The starting design is an 82-residue helical minibinder that lays its first two helices against the head-to-tail stopper protein of an unclassified Caudoviricetes virus. All structures and binding outcomes described here are computed, not measured.

Target sequence: MRPPMRQEAIIFFEDRTKPTDRHGKYPETVTRTKARVKFTTVVVEDVNGVDRQARLEVDLPPDIDLYNGIRIKARDPLGEWHEAEVVNIDDSLTLAGNRLLFRTVLCA

Starting binder: SRRERLKQRAKELLEEIQDEAERRGIKEQDEIDELLWAVFEYVDGKGGSAEVLIREIREFAERFPELREKFEELARLVEALA

This is the structural model for those sequences.
């Protein structure tokens, strides 16, 4: 089942289906969403095979587009904003395994 | 085991209640989700008080009569797991 989401996050998604600007930068889509934000201290391997210490665990609605390395801002339970990079994405499914319920990101 | 089957049924019922509340457009969905999550954590062995949860579930059964039967079943499952 889905966790309660009382915090918020901002997702900065690069749209790589479109041409870059003259500096090679892809258009960026900014999505503001409810989230569950928790502090954590977990070591994870990033997309480049480098160990990173994750400092935030963020549960997001199932419809949020994500990729490893995406930049986010997350508002913690005390209302403070943190800028971070997603280093791991874990999808939580229904018990039958047939529907995505929410997404969890570990952020460094 | 019987205990594992009770836990599995409780987890199934939690999903059913959450999905039905969403389908019905209940405006207090966030409040329902908080109770359901607390029950989920209890069933998963992560803490909580069965006595408090059972009382709260039965209060929600009264408060949301469209979900009454499911909340009452959930309360009985928590009692059986206590």

The site consists mostly of loops. On binder helix 1, Glu12 and Glu15 rest against target Leu95, and Glu15 and Gln18 hydrogen-bond to the target backbone at Leu95 and Arg2, respectively. Binder Asp19 forms a salt bridge with target Arg99, and Glu22 with target Arg2. On helix 2, Glu34 pairs with target Arg6, while Trp37 covers the target's first four residues and Arg36. Binder Leu14, Leu36 and Phe40 gather around target Met1.

Each mutant carries replacements in the binder and is compared with the reference, the best design so far.

## Mutant 1: Glu22Tyr

With Glu22Tyr, predicted binding weakens. Glu22 offers a negative charge to target Arg2, and the neutral tyrosine ring cannot reproduce that salt bridge. The mutant cannot be placed reliably on the target, so the lost charge pair is only a likely explanation. The starting design remains the reference.

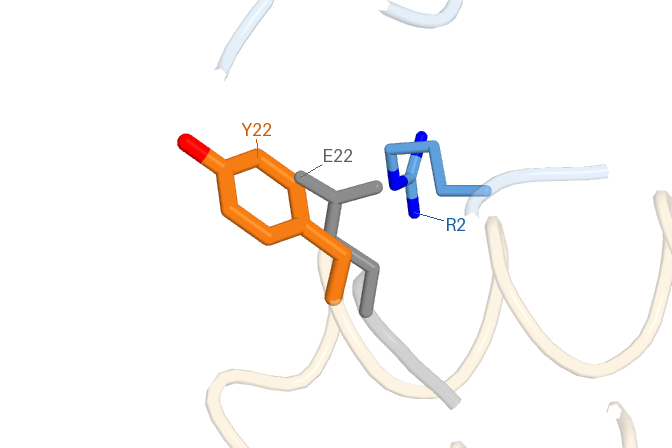
Glu22Tyr beside target Arg2, with the old side chain in gray, the new one in orange and the target in blue. Each close-up shows one of several predicted models, with close polar atoms joined by dashes; the text goes by what most predictions agree on, which may be fewer bonds.

## Mutant 2: Glu15His

The modelled grip of the Glu15His variant on the target loosens. Glu15 lies against target Met1, Thr94 and Leu95 and hydrogen-bonds to the Leu95 backbone. The variant has no dependable bound arrangement, but a histidine ring plausibly lacks the reach and geometry to preserve that bond. Glu15 stays.

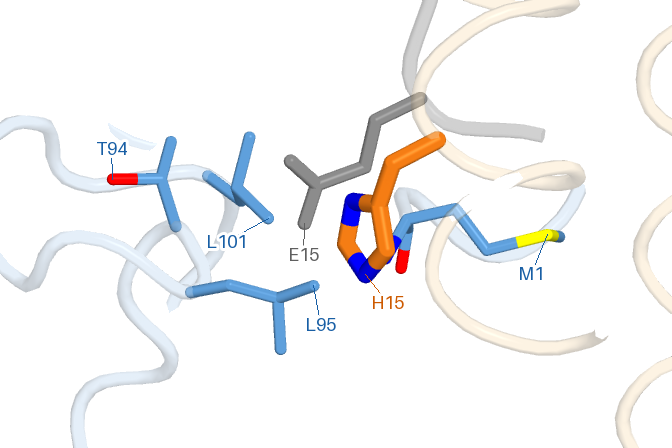
Glu15His with target Met1, Thr94, Leu95 and Leu101.

## Mutant 3: Asp30Val

The Asp30Val mutant looks like an improvement in predicted binding. On helix 2, Asp30 only grazes target Lys34, whereas valine settles against target Arg6. Binder Asp33 also gains contact with target Pro4. Arginine has a hydrocarbon stem beneath its charged tip, which may make a compact nonpolar side chain a good neighbor. This mutant becomes the reference.

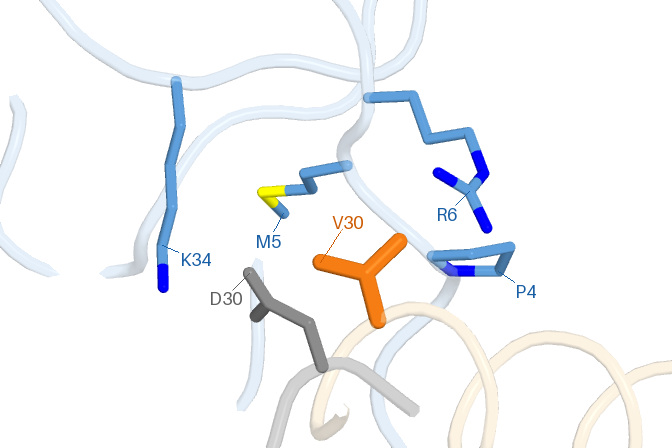
Asp30Val with target Pro4, Met5, Arg6 and Lys34.

## Mutant 4: Glu31Gln and Phe40Val

With Glu31Gln and Phe40Val, both on helix 2, computed binding weakens. Position 31 brushes target Arg6 before and after, and position 40 keeps its contact with target Met1. Valine may cover the methionine less fully than an aromatic ring, or the lost charge near Arg6 may matter. The two effects cannot be separated, and neither replacement is kept.

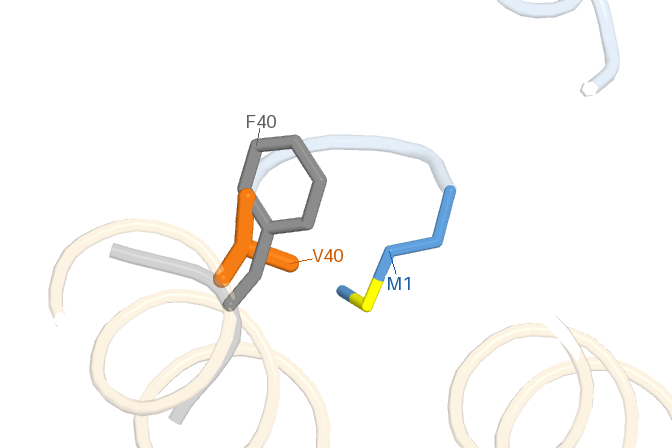
Phe40Val beside target Met1.

## Mutant 5: Positions 19, 30, 31 and 34

The predicted grip of the variant combining Asp19Val, Val30Met, Glu31Leu and Glu34Asp loosens sharply. In the reference, Asp19 pairs with target Arg2 and Arg99, while Glu34 touches target Pro4 and pairs with Arg6. Val30 also meets that arginine, and Glu31 skims it.

How the variant sits is unresolved. Removing two acids and shortening a third probably spoils the match to this basic surface, though no single replacement can be blamed. All are discarded.

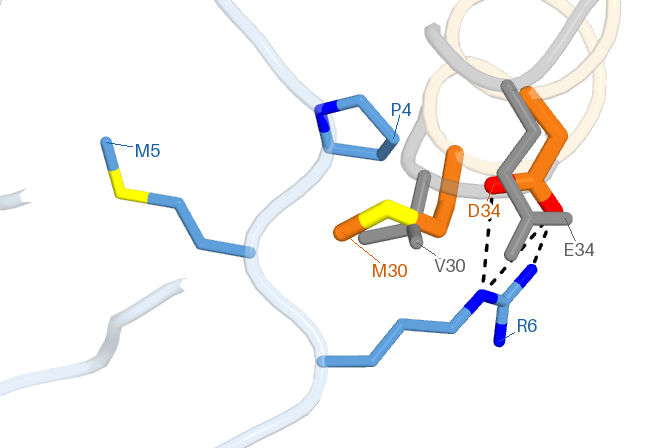
Val30Met and Glu34Asp with target Pro4, Met5 and Arg6.

## Mutant 6: Glu22His and Asp33Thr

The mutant carrying Glu22His and Asp33Thr looks like a long step backward in the predictions. It gives up the carboxylate paired with target Arg2 and puts a branched side chain where Asp33 meets target Pro4. No trustworthy complex emerges to show the new contacts. Either lost acid could contribute, and the reference is unchanged.

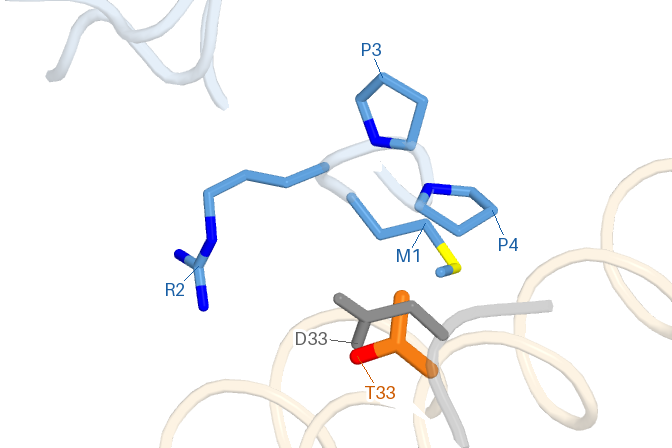
Asp33Thr with target Met1, Arg2, Pro3 and Pro4.

## Mutant 7: Glu34Arg

With Glu34Arg, binding is expected to weaken. Glu34 rests against target Pro4 and Arg6, forming a salt bridge with the latter. Reversing its charge would turn attraction into repulsion, a reasonable explanation even though the mutant's placement is uncertain. Glu34 is retained.

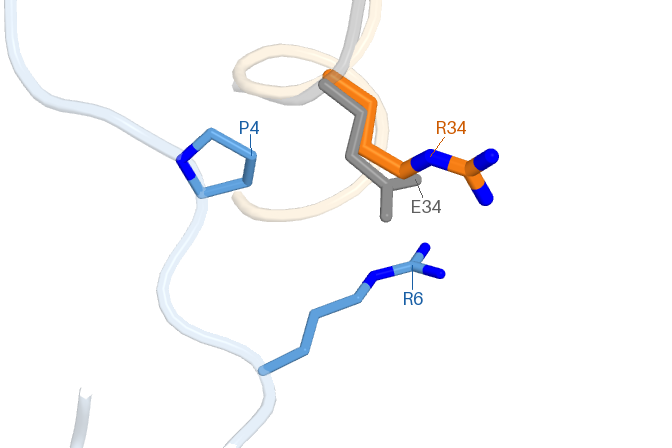
Glu34Arg with target Pro4 and Arg6.

## Mutant 8: Asp33Ile

The computed grip of the Asp33Ile variant loosens greatly. Asp33 contacts target Pro4, and isoleucine might seem a natural partner for that nonpolar ring, yet the variant finds no convincing seat on the target. Like the threonine in mutant 6, isoleucine is uncharged and branches close to the backbone. Charge or shape may therefore matter, but the proline contact alone does not explain so large a loss. Asp33 stays.

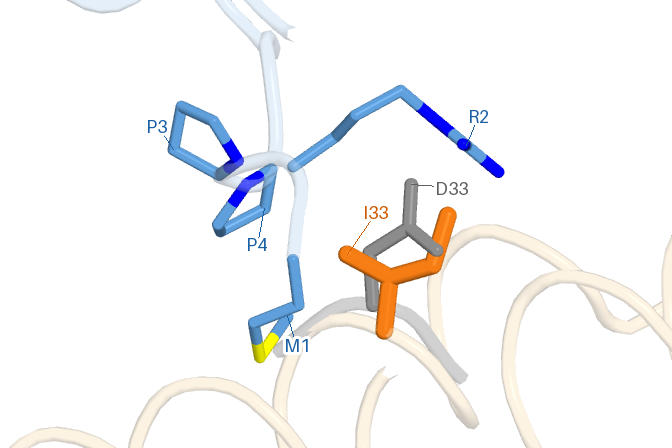
Asp33Ile with target Met1, Arg2, Pro3 and Pro4.

## Mutant 9: Trp37Glu

The Trp37Glu mutant looks like a step forward in modelled binding. In the reference, the tryptophan on helix 2 spreads across target Met1, Arg2, Pro3 and Pro4. Glutamate keeps only Pro4 of these but adds a salt bridge to Arg36, on a target strand. Binder Glu15 meanwhile loses touch with target Met1.

On this positively charged surface, a well-placed acid appears to be worth more than broad aromatic contact. The new reference carries Val30 and Glu37.

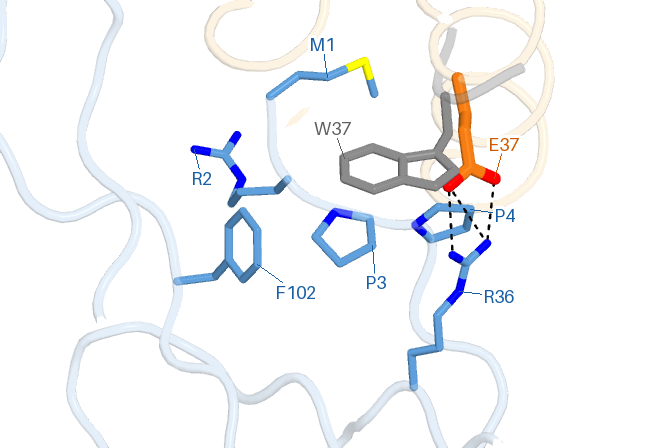
Trp37Glu with target Met1 through Pro4, Arg36 and Phe102.

## Mutant 10: Glu15Asn and Gln18Glu

With Glu15Asn and Gln18Glu, predicted binding weakens severely. Both original residues hydrogen-bond to the target backbone, Glu15 at Leu95 and Gln18 at Arg2. Asparagine is shorter than glutamate, and glutamate lacks the hydrogen-bond donor of glutamine, so either bond could be lost. Without a reliable model of the complex, this remains an inference. Neither replacement is adopted.

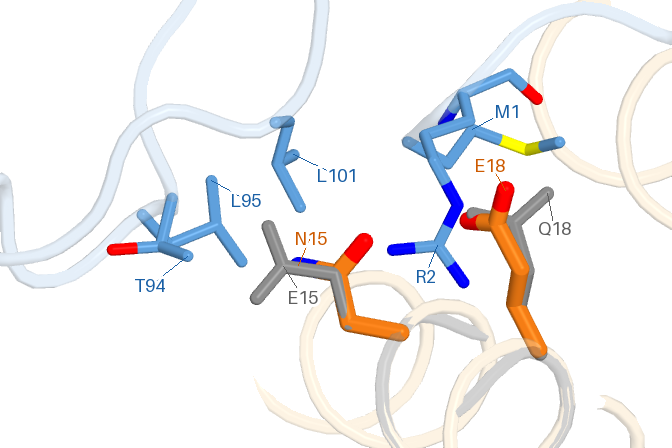
Glu15Asn and Gln18Glu, laid onto the earlier design's pose, with target Met1, Arg2, Thr94 and Leu95.

## Mutant 11: Positions 6, 30, 37 and 51

The modelled grip of the variant with Leu6Ile, Val30Asp, Glu37Trp and Glu51Ala loosens markedly. Position 30 loses its contact with target Arg6. Trp37 again covers the target's first four residues and Arg36, but the salt bridge disappears. Binder Glu15 regains target Met1 and loses Thr94, while positions 6 and 51 make no lasting target contact in either form.

Undoing the two earlier gains probably accounts for much of the decline, although the other replacements cannot be cleared. The reference stands.

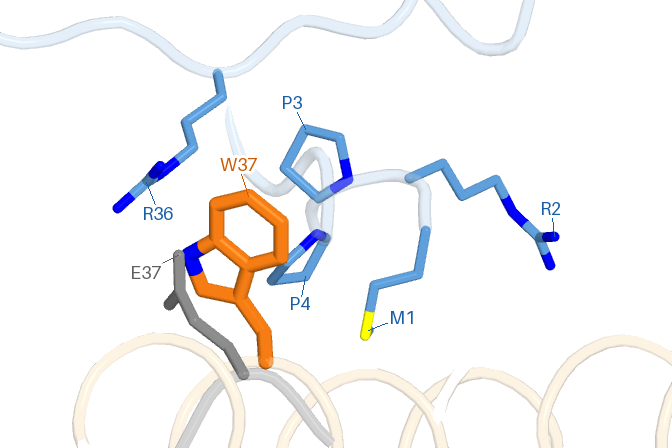
Glu37Trp with target Met1 through Pro4 and Arg36.

## Mutant 12: Glu12Trp

The Glu12Trp mutant looks like an improvement in computed binding. On helix 1, Glu12 touches target Leu95 without forming a salt bridge. Tryptophan keeps that contact and extends to target Ala96. Both partners are nonpolar, so a broad indole ring plausibly suits them better than a carboxylate does. Trp12 joins the reference.

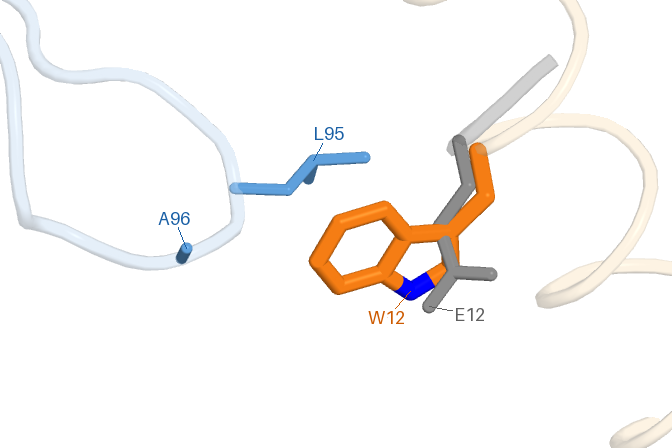
Glu12Trp with target Leu95 and Ala96.

## Mutant 13: Glu51Ala and Glu56Arg

With Glu51Ala and Glu56Arg, predicted binding improves. Both positions lie on helix 3, and neither engages the target consistently before or after, so the contacts do not explain the gain. An effect on the binder's own fold is possible. Glu51Ala also appears in mutant 11 but is not isolated in either case. The pair is carried forward together.

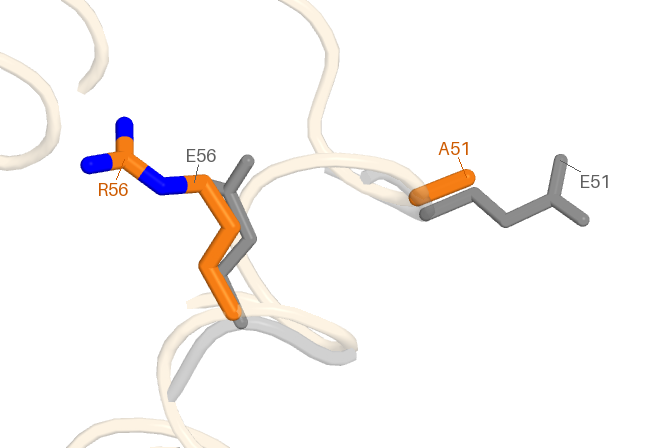
Glu51Ala and Glu56Arg, with no target residue near enough to be drawn.

## Mutant 14: Positions 14, 36, 40 and 57

The predicted grip of the variant with Leu14Met, Leu36Ile, Phe40Tyr and Ile57Leu tightens. The contact changes center on target Met1. Binder position 14 loses its faint contact with it, Ile36 touches it more lightly than leucine does, Tyr40 keeps a ring against it, and Glu37 now reaches it. Position 57, on helix 3, stays out of the interface.

The group may fit the methionine better or improve the binder's internal packing, but no member can be credited alone. All four enter the reference.

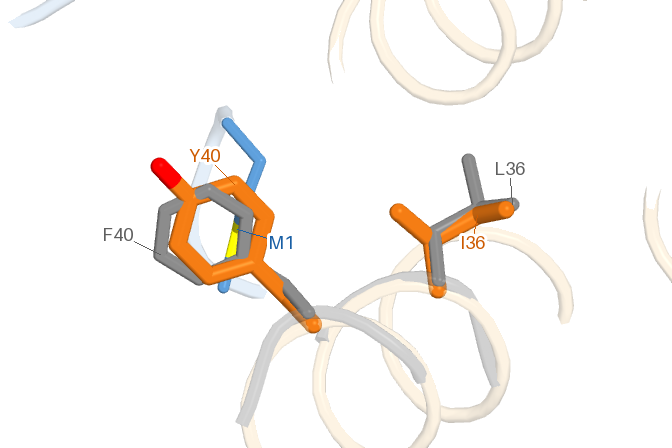
Phe40Tyr and Leu36Ile beside target Met1.

## Mutant 15: Val30Glu

The Val30Glu mutant looks like a step backward in predicted binding. Val30 by now rests against both target Pro4 and Arg6. Glutamate gives up Pro4, lies along target Met5 and Arg6, hydrogen-bonds to the Met5 backbone and forms a salt bridge with target Lys34.

These new interactions may not repay the cost of stripping water from a carboxylate and fixing a flexible side chain. Aspartate also fares worse than valine here, consistent with a preference for nonpolar contact. Val30 stays.

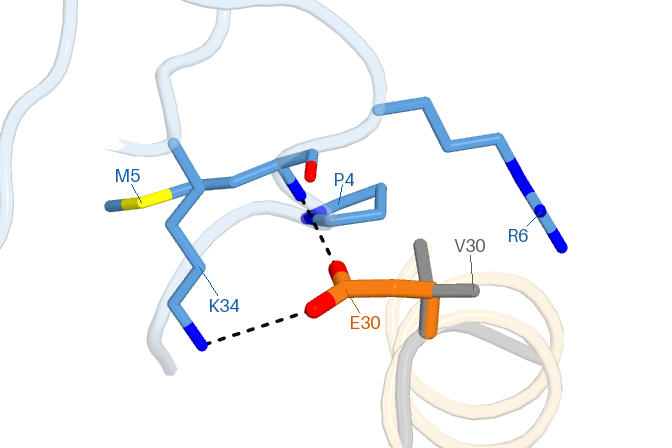
Val30Glu with target Pro4, Met5, Arg6 and Lys34.

## Mutant 16: Glu15Ser

With Glu15Ser, computed binding weakens greatly. Glu15 lies against target Thr94 and Leu95 and bonds to the Leu95 backbone. The mutant's position on the target is uncertain, but serine is probably too short to span that gap. Like histidine and asparagine, it supplies neither the reach nor the negative charge of glutamate. The replacement is dropped.

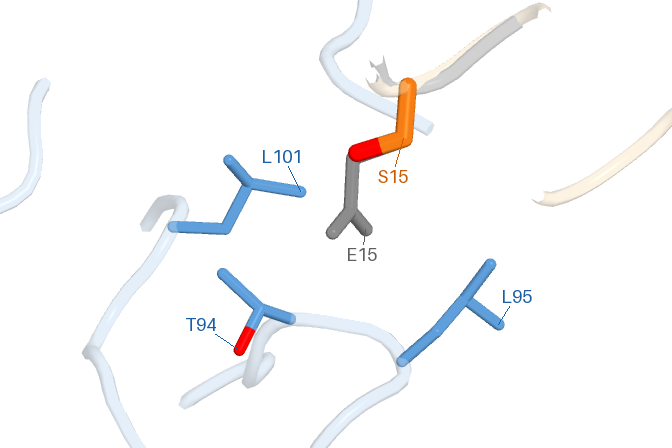
Glu15Ser, laid onto the earlier design's pose, with target Thr94, Leu95 and Leu101.

## The final design

The best design overall is mutant 14, which has a confidently modelled interface and is predicted to bind far better than the starting design. It carries Glu12Trp, Leu14Met, Asp30Val, Leu36Ile, Trp37Glu, Phe40Tyr, Glu51Ala, Glu56Arg and Ile57Leu.

Final binder: SRRERLKQRAKWLMEEIQDEAERRGIKEQVEIDELIEAVYEYVDGKGGSAAVLIRRLREFAERFPELREKFEELARLVEALA

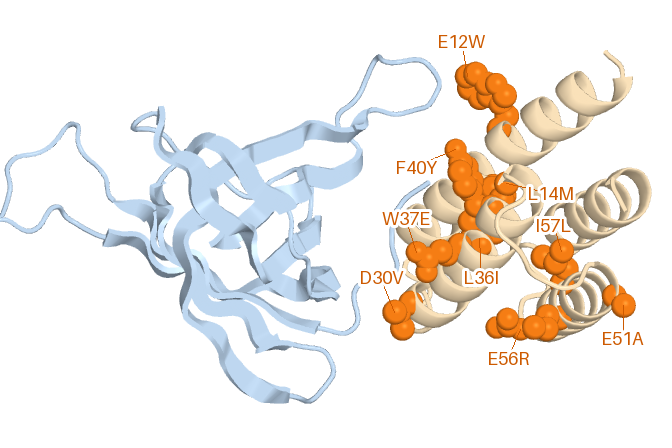
The final complex, with the target in pale blue, the binder in pale orange and side chains that differ from the start as orange spheres.

## What this target wants from a binder

The predictions favor acids placed opposite the target's arginines: binder Asp19 with Arg99, Glu22 with Arg2, Glu34 with Arg6 and Glu37 with Arg36. They also favor keeping Asp33 against target Pro4, and Glu15 and Gln18 for their hydrogen bonds to the target backbone. The evidence for Gln18 and Asp19 is less direct, since neither is replaced alone.

Nonpolar contact is favored at particular spots: tryptophan at binder position 12 against target Leu95 and Ala96, and valine at 30 against target Pro4 and Arg6. An aromatic ring at 40 appears to suit target Met1, though that rests on combined replacements.

The predictions argue against removing or reversing the paired charges, shortening Glu15, placing a neutral branched residue at 33, or putting an acid at 30. They favor matching each side chain to its own patch of the target, even when another residue would touch more of it.